Client: The target is the Chaperone DnaJ C-terminal domain-containing protein from Pentapetalae.

Target sequence: MPNENNFSVLMQVADDPVFVREGADVYVDANISFTQAILGGKVEVPTLSGKTQVNIPKGVQPGQLVVLRGKGLSKHGFLVDHGDQYVRFCINFPTAINERQHAILEEFAKEEINNQNDTSSEGNCFSSSMDRSDV

Starting binder: SNREKYFQFFYDEFKEDVPFLKGIVEKKKELSEEEREKAKELIRELMSMAKIQIKKLKNDEEYKSFYLKFKKFLKIFKEFYKKLSQ

The predicted pose of the binder on its target:
């Protein structure tokens, strides 16, 4: 390993994102961490003309879309405005964590159970499949 | 791969844009000044997109065919721009 700048490389999403066209609109995935998804923040997202910074909504759900107006294609004839770019958030989870991260997550899990029990939940917690789940 | 899909996206889009722009350039005398300027702006955007891909592919032996195709598209877009500027 020639140097120690792996952190800056690892902070970047893939340089060659996959764009998918729908008419004049363009879709792209943005990879974020699960902590970014919960806490919100900012992420650099590729566009057809470069990169731009996008706010991550606090508590964003996997597959949720953010619209970048006017960042799509110009495909609808002679006087057509640009379509839009849609950014789909993909939430990444680590495959390995260190001892301290493990302890923190255990404490977070305890708080999840307490919140589930203590809140006047909507009475419709669907986390369990109260479907006939013999499975 | 994602890298191939990325470059294929731009290749397909530029391939569609060429005949559209060629038609506009062939009818340039029928264009209003506003229409001419909008066409030139679109071409500038396409040239910018092509330059980004060319830069990414510089010295890329695996995807050299895309590099050559994007350089060809850039040359075509520059010629269209020049003709609309006359």
């Amino acid at each position: 390993m020639p140097n120690e700048n792996n952190f800056s490389v690892l902070m970047q999403v893939a340089d060659d994102p996959v764009f998918v066209r729908e008419g004049a609109d363009v879709y792209v995935d943005a990879n974020i961490s699960f902590t970014q998804a919960i806490l919100g923040g900012k992420v650099e997202v590729p566009t057809l003309s470069g990169k731009t910074q996008v706010n991550i909504p606090k508590g964003v759900q996997p597959g949720q879309l953010v619209v970048l107006r006017g960042k799509g294609l110009s495909k609808h004839g002679f006087l057509v405005d640009h379509g839009d770019q849609y950014v789909r958030f993909c939430i990444n989870f680590p495959t390995a964590i260190n001892e301290r991260q493990h302890a923190i997550l255990e404490e977070f899990a305890k708080e999840e159970i307490n919140n589930q029990n203590d809140t006047s939940s909507e009475g419709n917690c669907f986390s369990s499949s109260m479907d006939r789940s013999d499975v | 791969s994602n890298r191939e899909k990325y470059f294929q996206f731009f290749y397909d889009e530029f391939k569609e844009d060429v005949p559209f722009l060629k038609g506009i350039v062939e009818k340039k005398k029928e264009l209003s000044e506003e229409e001419r300027e909008k066409a030139k702006e679109l071409i500038r955007e396409l040239m910018s997109m092509a330059k980004i891909q060319i830069k990414k592919l510089k010295n890329d032996e695996e995807y050299k065919s895309f590099y050559l195709k994007f350089k060809k598209f850039l040359k075509i877009f520059k010629e269209f721009y020049k003709k609309l500027s006359q």

Consultant: All structures and effects here come from computed interface scoring, not from experiment.

Client: What does mutating the binder's phenylalanine 9 to glycine do?

Consultant: Predicted binding is greatly reduced. Phe9, on the first helix, rests against the target's Phe19, Arg21, Val26 and Leu48. The mutant has no reliable placement, probably because glycine leaves this largely hydrophobic patch unfilled.

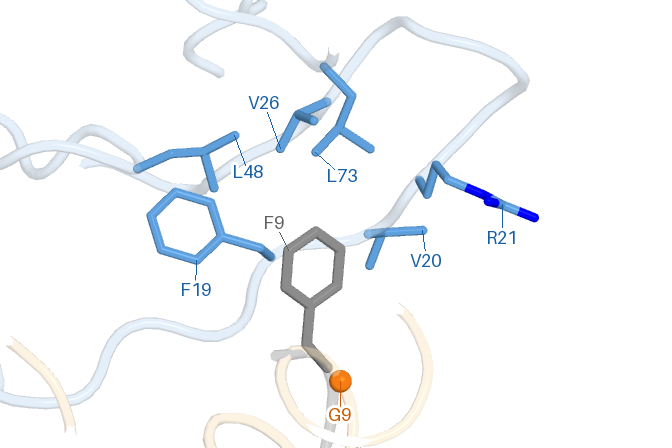
Phenylalanine 9 to glycine, overlaid on the starting pose near target Phe19, Arg21 and Leu48, with the old side chain gray, the new residue orange and the target blue. These views use one predicted model apiece and draw its polar contacts as dashes; some don't hold up in repeat predictions, and the text doesn't count them.

Client: And phenylalanine 9 to lysine?

Consultant: It is far less likely to bind, by the model, and finds no settled position. Lysine would bring a positive charge among oily side chains and near the target's Arg21.

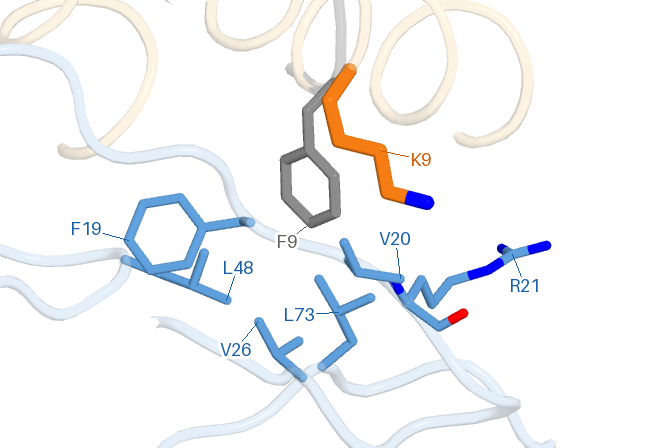
Phenylalanine 9 to lysine, overlaid on the starting pose near target Phe19 and Arg21.

Client: What about tyrosine 6 to tryptophan?

Consultant: That mutant is inferior by the score. Tyr6, also on the first helix, lies against the target's Asp16, Pro17 and Phe19. Tryptophan may be too bulky here, though the uncertain structure cannot confirm that.

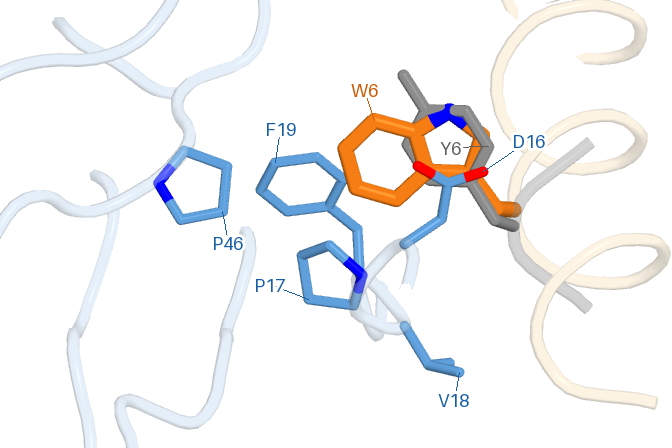
Tyrosine 6 to tryptophan near target Asp16, Pro17 and Phe19.

Client: Phenylalanine 9 to tyrosine, with aspartate 17 to glutamate?

Consultant: Predicted binding is sharply reduced, with no dependable arrangement. Tyrosine adds a hydroxyl that the hydrophobic patch may not accommodate, while glutamate lengthens a first-helix side chain that forms a salt bridge with the target's Lys75. Their effects cannot be separated here.

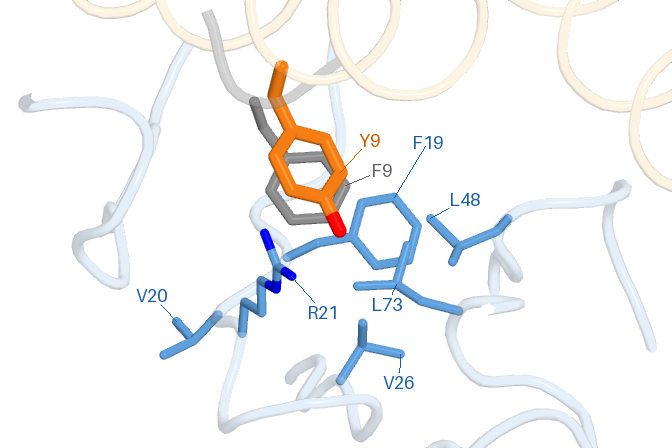
Phenylalanine 9 to tyrosine near target Phe19, Val26 and Leu48.

Client: Phenylalanine 9 to alanine, with methionine 49 to leucine?

Consultant: The model makes this one less likely to bind and cannot place it reliably. Phe9 and the second helix's Met49 both touch the target's Leu48, so shortening both plausibly leaves it poorly covered.

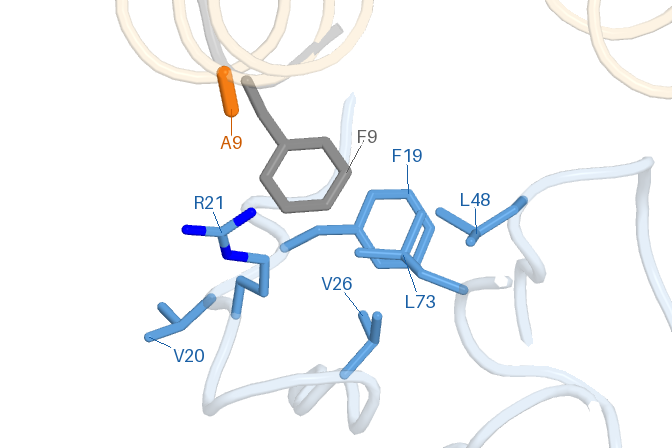
Phenylalanine 9 to alanine, overlaid on the starting pose near target Phe19 and Leu48.

Client: How about glutamate 13 to histidine and glutamate 16 to arginine?

Consultant: Predicted binding is essentially unchanged. Both first-helix glutamates give up salt bridges to the target's Arg21 and Lys75. His13 still touches target Leu73. Arg16 sits near the like charge of Arg21, but hydrogen bonds to the backbone of target Ser74 and leans on His76, so gains may offset losses.

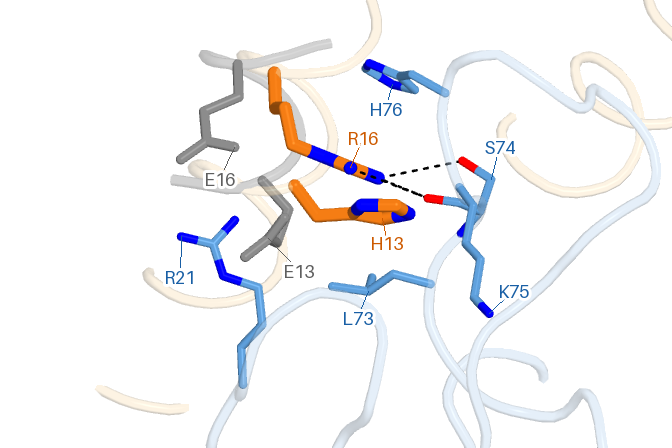
Glutamate 13 to histidine and glutamate 16 to arginine near target Arg21, Leu73 and His76.

Client: Phenylalanine 10 to isoleucine, with lysine 56 to leucine?

Consultant: By the score it is far inferior, and its placement is unresolved. Phe10, on the first helix, covers the target's Phe19 and Leu48. Lys56, on the second, bonds to the backbone of target Asp15 and pairs with Asp16, which leucine cannot do. Either mutation could be responsible.

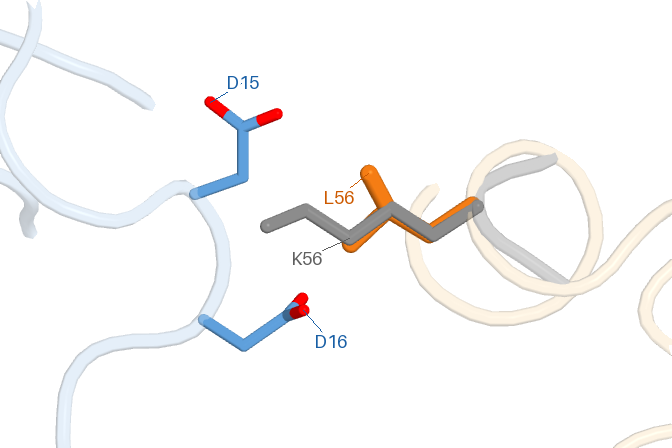
Lysine 56 to leucine, overlaid on the starting pose near target Asp15 and Asp16.

Client: Lysine 5 to glutamate, with glutamate 45 to asparagine?

Consultant: Predicted binding is reduced, without a trustworthy structure. Lys5 has no consistent partner in the current lead, while Glu45, on the second helix, hydrogen bonds to the target's His82. Asparagine may be too short, but the contacts leave the cause open.

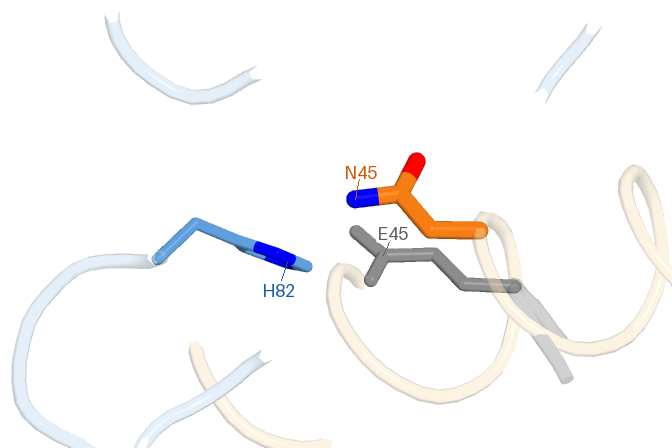
Glutamate 45 to asparagine near target His82.

Client: Aspartate 17 to glutamate, with serine 48 to asparagine?

Consultant: This mutant is more likely to bind, by the model, and becomes the current lead. Residue 17 trades its salt bridge with the target's Lys75 for a hydrogen bond and packing with His76, perhaps through longer reach. Asn48, on the second helix, grazes target Ser49, where serine made no lasting contact. The credit belongs to the pair.

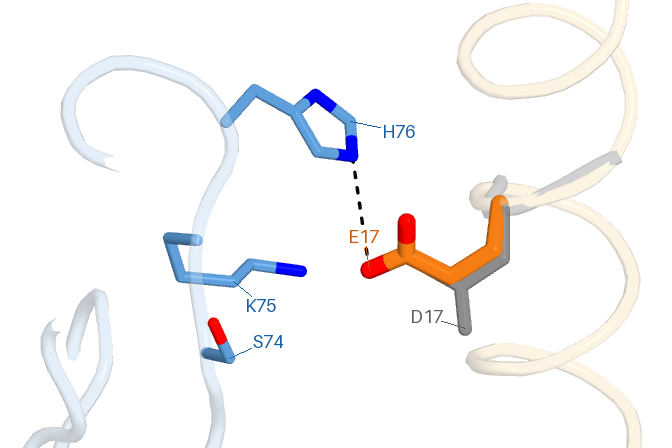
Aspartate 17 to glutamate near target Ser74, Lys75 and His76.

Client: What does isoleucine 52 to arginine do?

Consultant: It is about level by the score, so Ile52 stays. Arginine keeps this second-helix position against the target's Ser49, adding a bond to its backbone and contact with Gly50. However, the binder's Met49 and Glu45 lose packing, which may cancel the benefit.

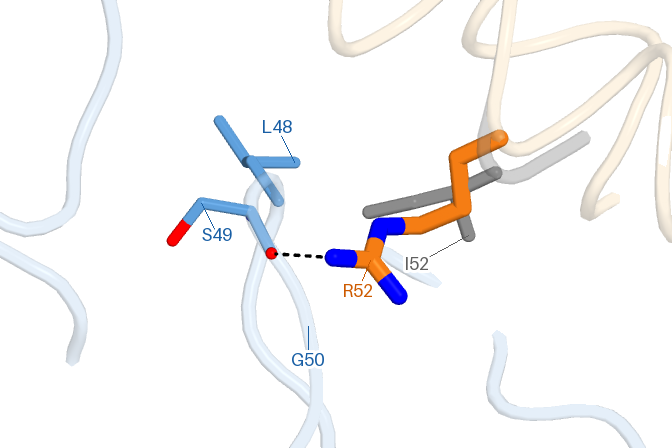
Isoleucine 52 to arginine near target Ser49 and Gly50.

Client: Phenylalanine 9 to tryptophan?

Consultant: Predicted binding is heavily reduced, and no convincing complex emerges. Tryptophan is aromatic too, but its double ring probably does not fit among the target's Phe19, Arg21 and Leu48.

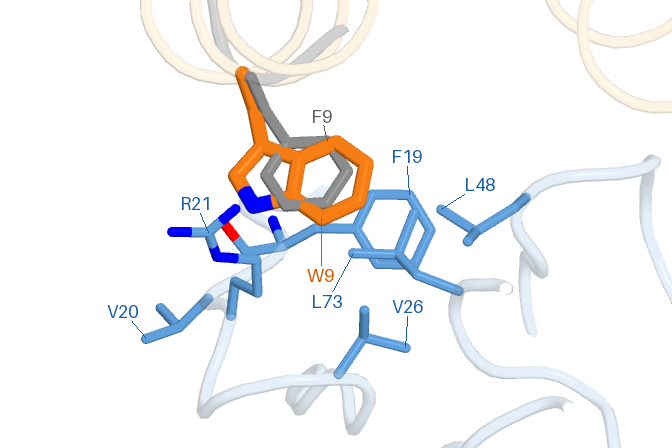
Phenylalanine 9 to tryptophan, overlaid on the current lead's pose near target Phe19, Arg21 and Leu48.

Client: Phenylalanine 9 to leucine, with glutamate 13 to leucine?

Consultant: The pair is inferior by the score. Leu9 keeps the target's Phe19 but misses Arg21 and Leu48, while Leu13 keeps target Leu73 but loses the salt bridge to Arg21. Hydrophobicity alone seems unable to replace the ring's broad coverage, though both mutations may contribute.

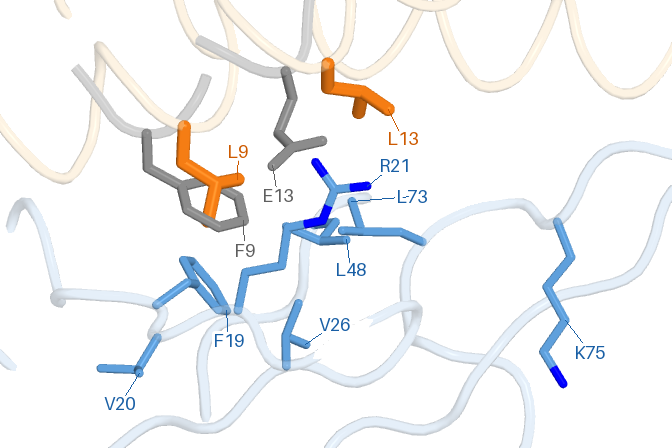
Phenylalanine 9 to leucine and glutamate 13 to leucine near target Phe19, Arg21 and Leu73.

Client: Tyrosine 6 to methionine, with glutamate 16 to glutamine?

Consultant: Predicted binding is improved, and both mutations join the current lead. Met6 stays against the target's Asp16 and Pro17 but leaves Phe19. Gln16 meets target Arg21 with a hydrogen bond instead of a salt bridge, and the binder's Asn48 now bonds to the backbone of target Ser49. Flexible methionine may let the helices settle better, but neither mutation is isolated.

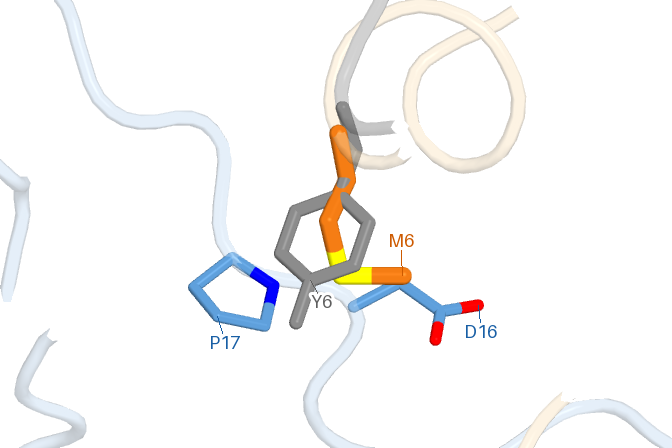
Tyrosine 6 to methionine near target Asp16 and Pro17, with the old binder overlaid on the new pose.

Client: And glutamate 45 to tyrosine?

Consultant: By the model, it is less likely to bind. Tyrosine touches the target's Ser49 and His82 and bonds to the backbone of Lys71 and Gly72. Yet the hydrogen bond to His82 goes, as does the contact between binder Phe9 and target Arg21. Those losses may outweigh the additions.

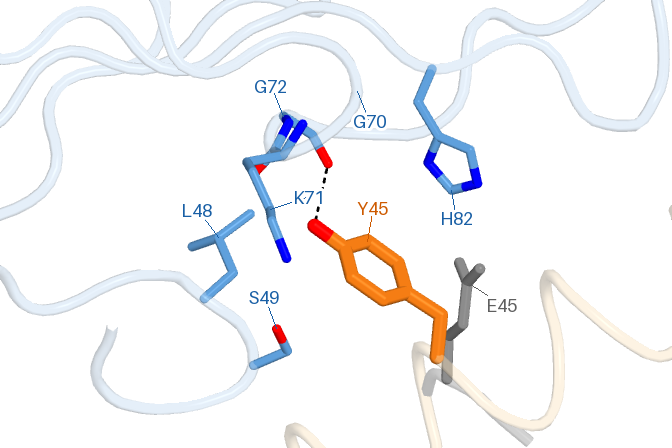
Glutamate 45 to tyrosine near target Lys71, Gly72 and His82.

Client: Phenylalanine 9 to isoleucine, with leucine 42 to valine?

Consultant: This mutant is far inferior by the score and cannot be positioned with confidence. Leu42, on the second helix, only brushes the target's Ser74. Given the other mutants at position 9, losing the flat ring is the likelier cause.

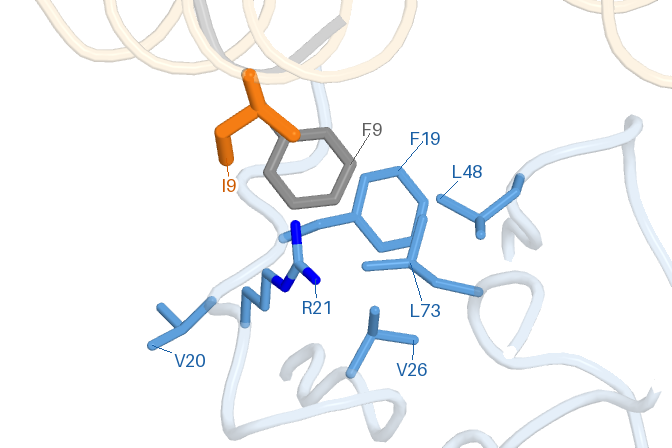
Phenylalanine 9 to isoleucine, overlaid on the current lead's pose near target Phe19 and Leu48.

Client: Asparagine 2 to phenylalanine, with glutamine 16 to aspartate?

Consultant: The model finds it much less likely to bind, with no clear docking position. Asn2, at the start of the first helix, touches the target's Val18, where a ring might crowd. Aspartate might fall short of target Arg21, which Gln16 reaches. Both explanations are tentative.

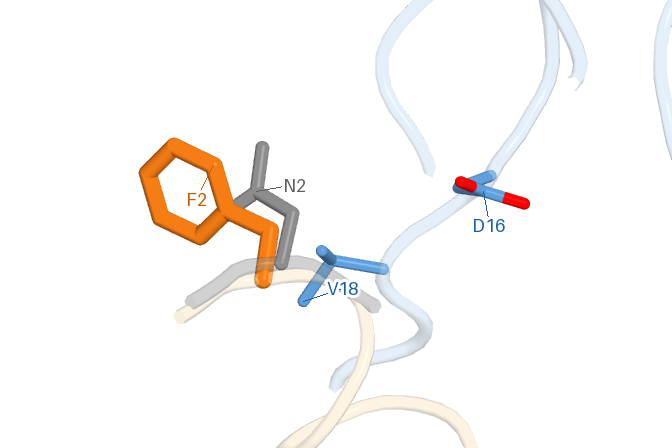
Asparagine 2 to phenylalanine, overlaid on the current lead's pose near target Asp16 and Val18.

Client: Methionine 6 to serine, with methionine 49 to isoleucine?

Consultant: Predicted binding is reduced. Ser6 still touches the target's Asp16 but swaps packing against Pro17 for a bond to its backbone. Ile49 keeps target Leu48 and adds Ser49. Less hydrophobic cover on Pro17 may matter, but the contacts give no clear explanation.

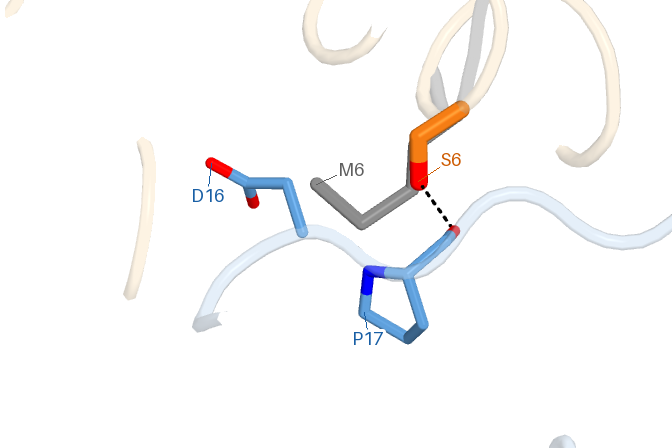
Methionine 6 to serine near target Asp16 and Pro17.

Client: What about glutamate 13 to tyrosine?

Consultant: It is far superior by the score and becomes the current lead. The salt bridge to the target's Arg21 goes, but tyrosine lies against Leu73 and hydrogen bonds to both the side chain and backbone of Ser74. The binder's Phe9, Glu17 and Phe20 also gain contacts with target Val26, Ser74 and Val80, respectively. A long ring with a polar tip seems to suit this spot, offering bonds to Ser74 that neither histidine nor leucine makes.

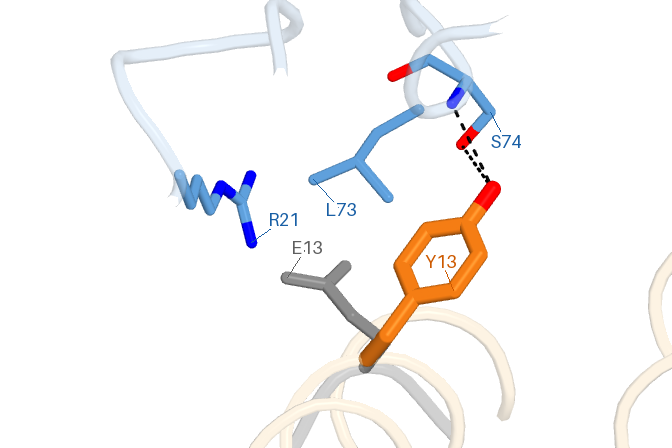
Glutamate 13 to tyrosine near target Arg21, Leu73 and Ser74.

Client: Phenylalanine 10 to valine, with methionine 49 to leucine?

Consultant: Predicted binding is greatly reduced. Val10 loses the target's Phe19 and Leu48, and Leu49 only skims Leu48. The binder's Phe9 also slips off that residue, while Met6 shifts from target Asp16 and Pro17 to Phe19. Together, the smaller side chains appear to undo the hydrophobic core of the interface.

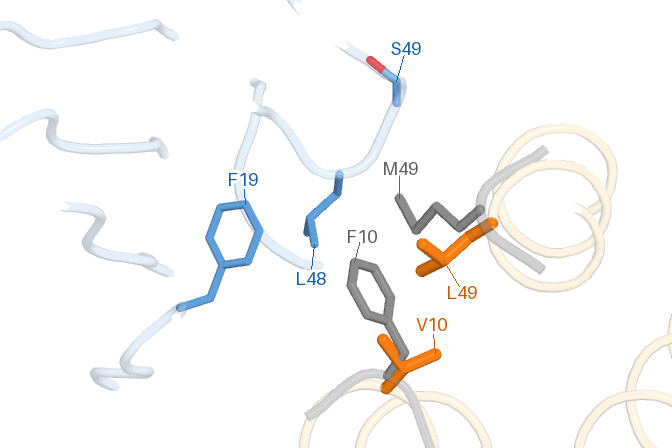
Phenylalanine 10 to valine and methionine 49 to leucine near target Phe19 and Leu48.

Client: Which design is best overall?

Consultant: The one carrying tyrosine 6 to methionine, glutamate 13 to tyrosine, glutamate 16 to glutamine, aspartate 17 to glutamate and serine 48 to asparagine. It is far more likely to bind than the starting design, by the model, and its interface is confidently predicted.

Final binder: SNREKMFQFFYDYFKQEVPFLKGIVEKKKELSEEEREKAKELIRELMNMAKIQIKKLKNDEEYKSFYLKFKKFLKIFKEFYKKLSQ

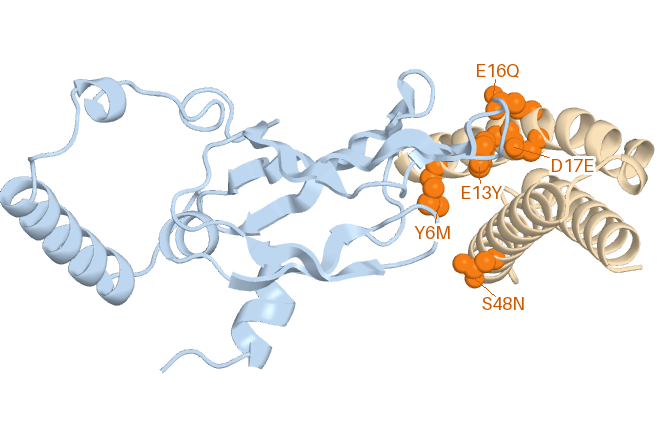
The final complex, with the target pale blue, the binder pale orange and the side chains that differ from the start as orange spheres.

Client: So what does this target want from a binder?

Consultant: The predictions favor a hydrophobic center, with binder Phe9 and Phe10 covering the target's Phe19 and Leu48, and Met49 supporting them. Beside it, they favor tyrosine at position 13, to lie on target Leu73 and bond to Ser74. That is the one mutation shown to help on its own.

Around the edge, the favored design uses flexible Met6 against target Pro17 and polar side chains for hydrogen bonds: Gln16 to target Arg21, Glu17 to Ser74 and His76, Glu45 to His82, and Asn48 and Lys56 to the backbone of Ser49 and Asp15. The evidence for these comes mostly from paired mutations.

The predictions argue against replacing Phe9, since every mutant that does so fares worse, even with another aromatic. They also disfavor tryptophan at 6, tyrosine at 45 and, from paired mutations only, smaller branched side chains at 10. Salt bridges to the target's Arg21 and Lys75 appear dispensable, and added contacts seem of little use when they displace existing packing.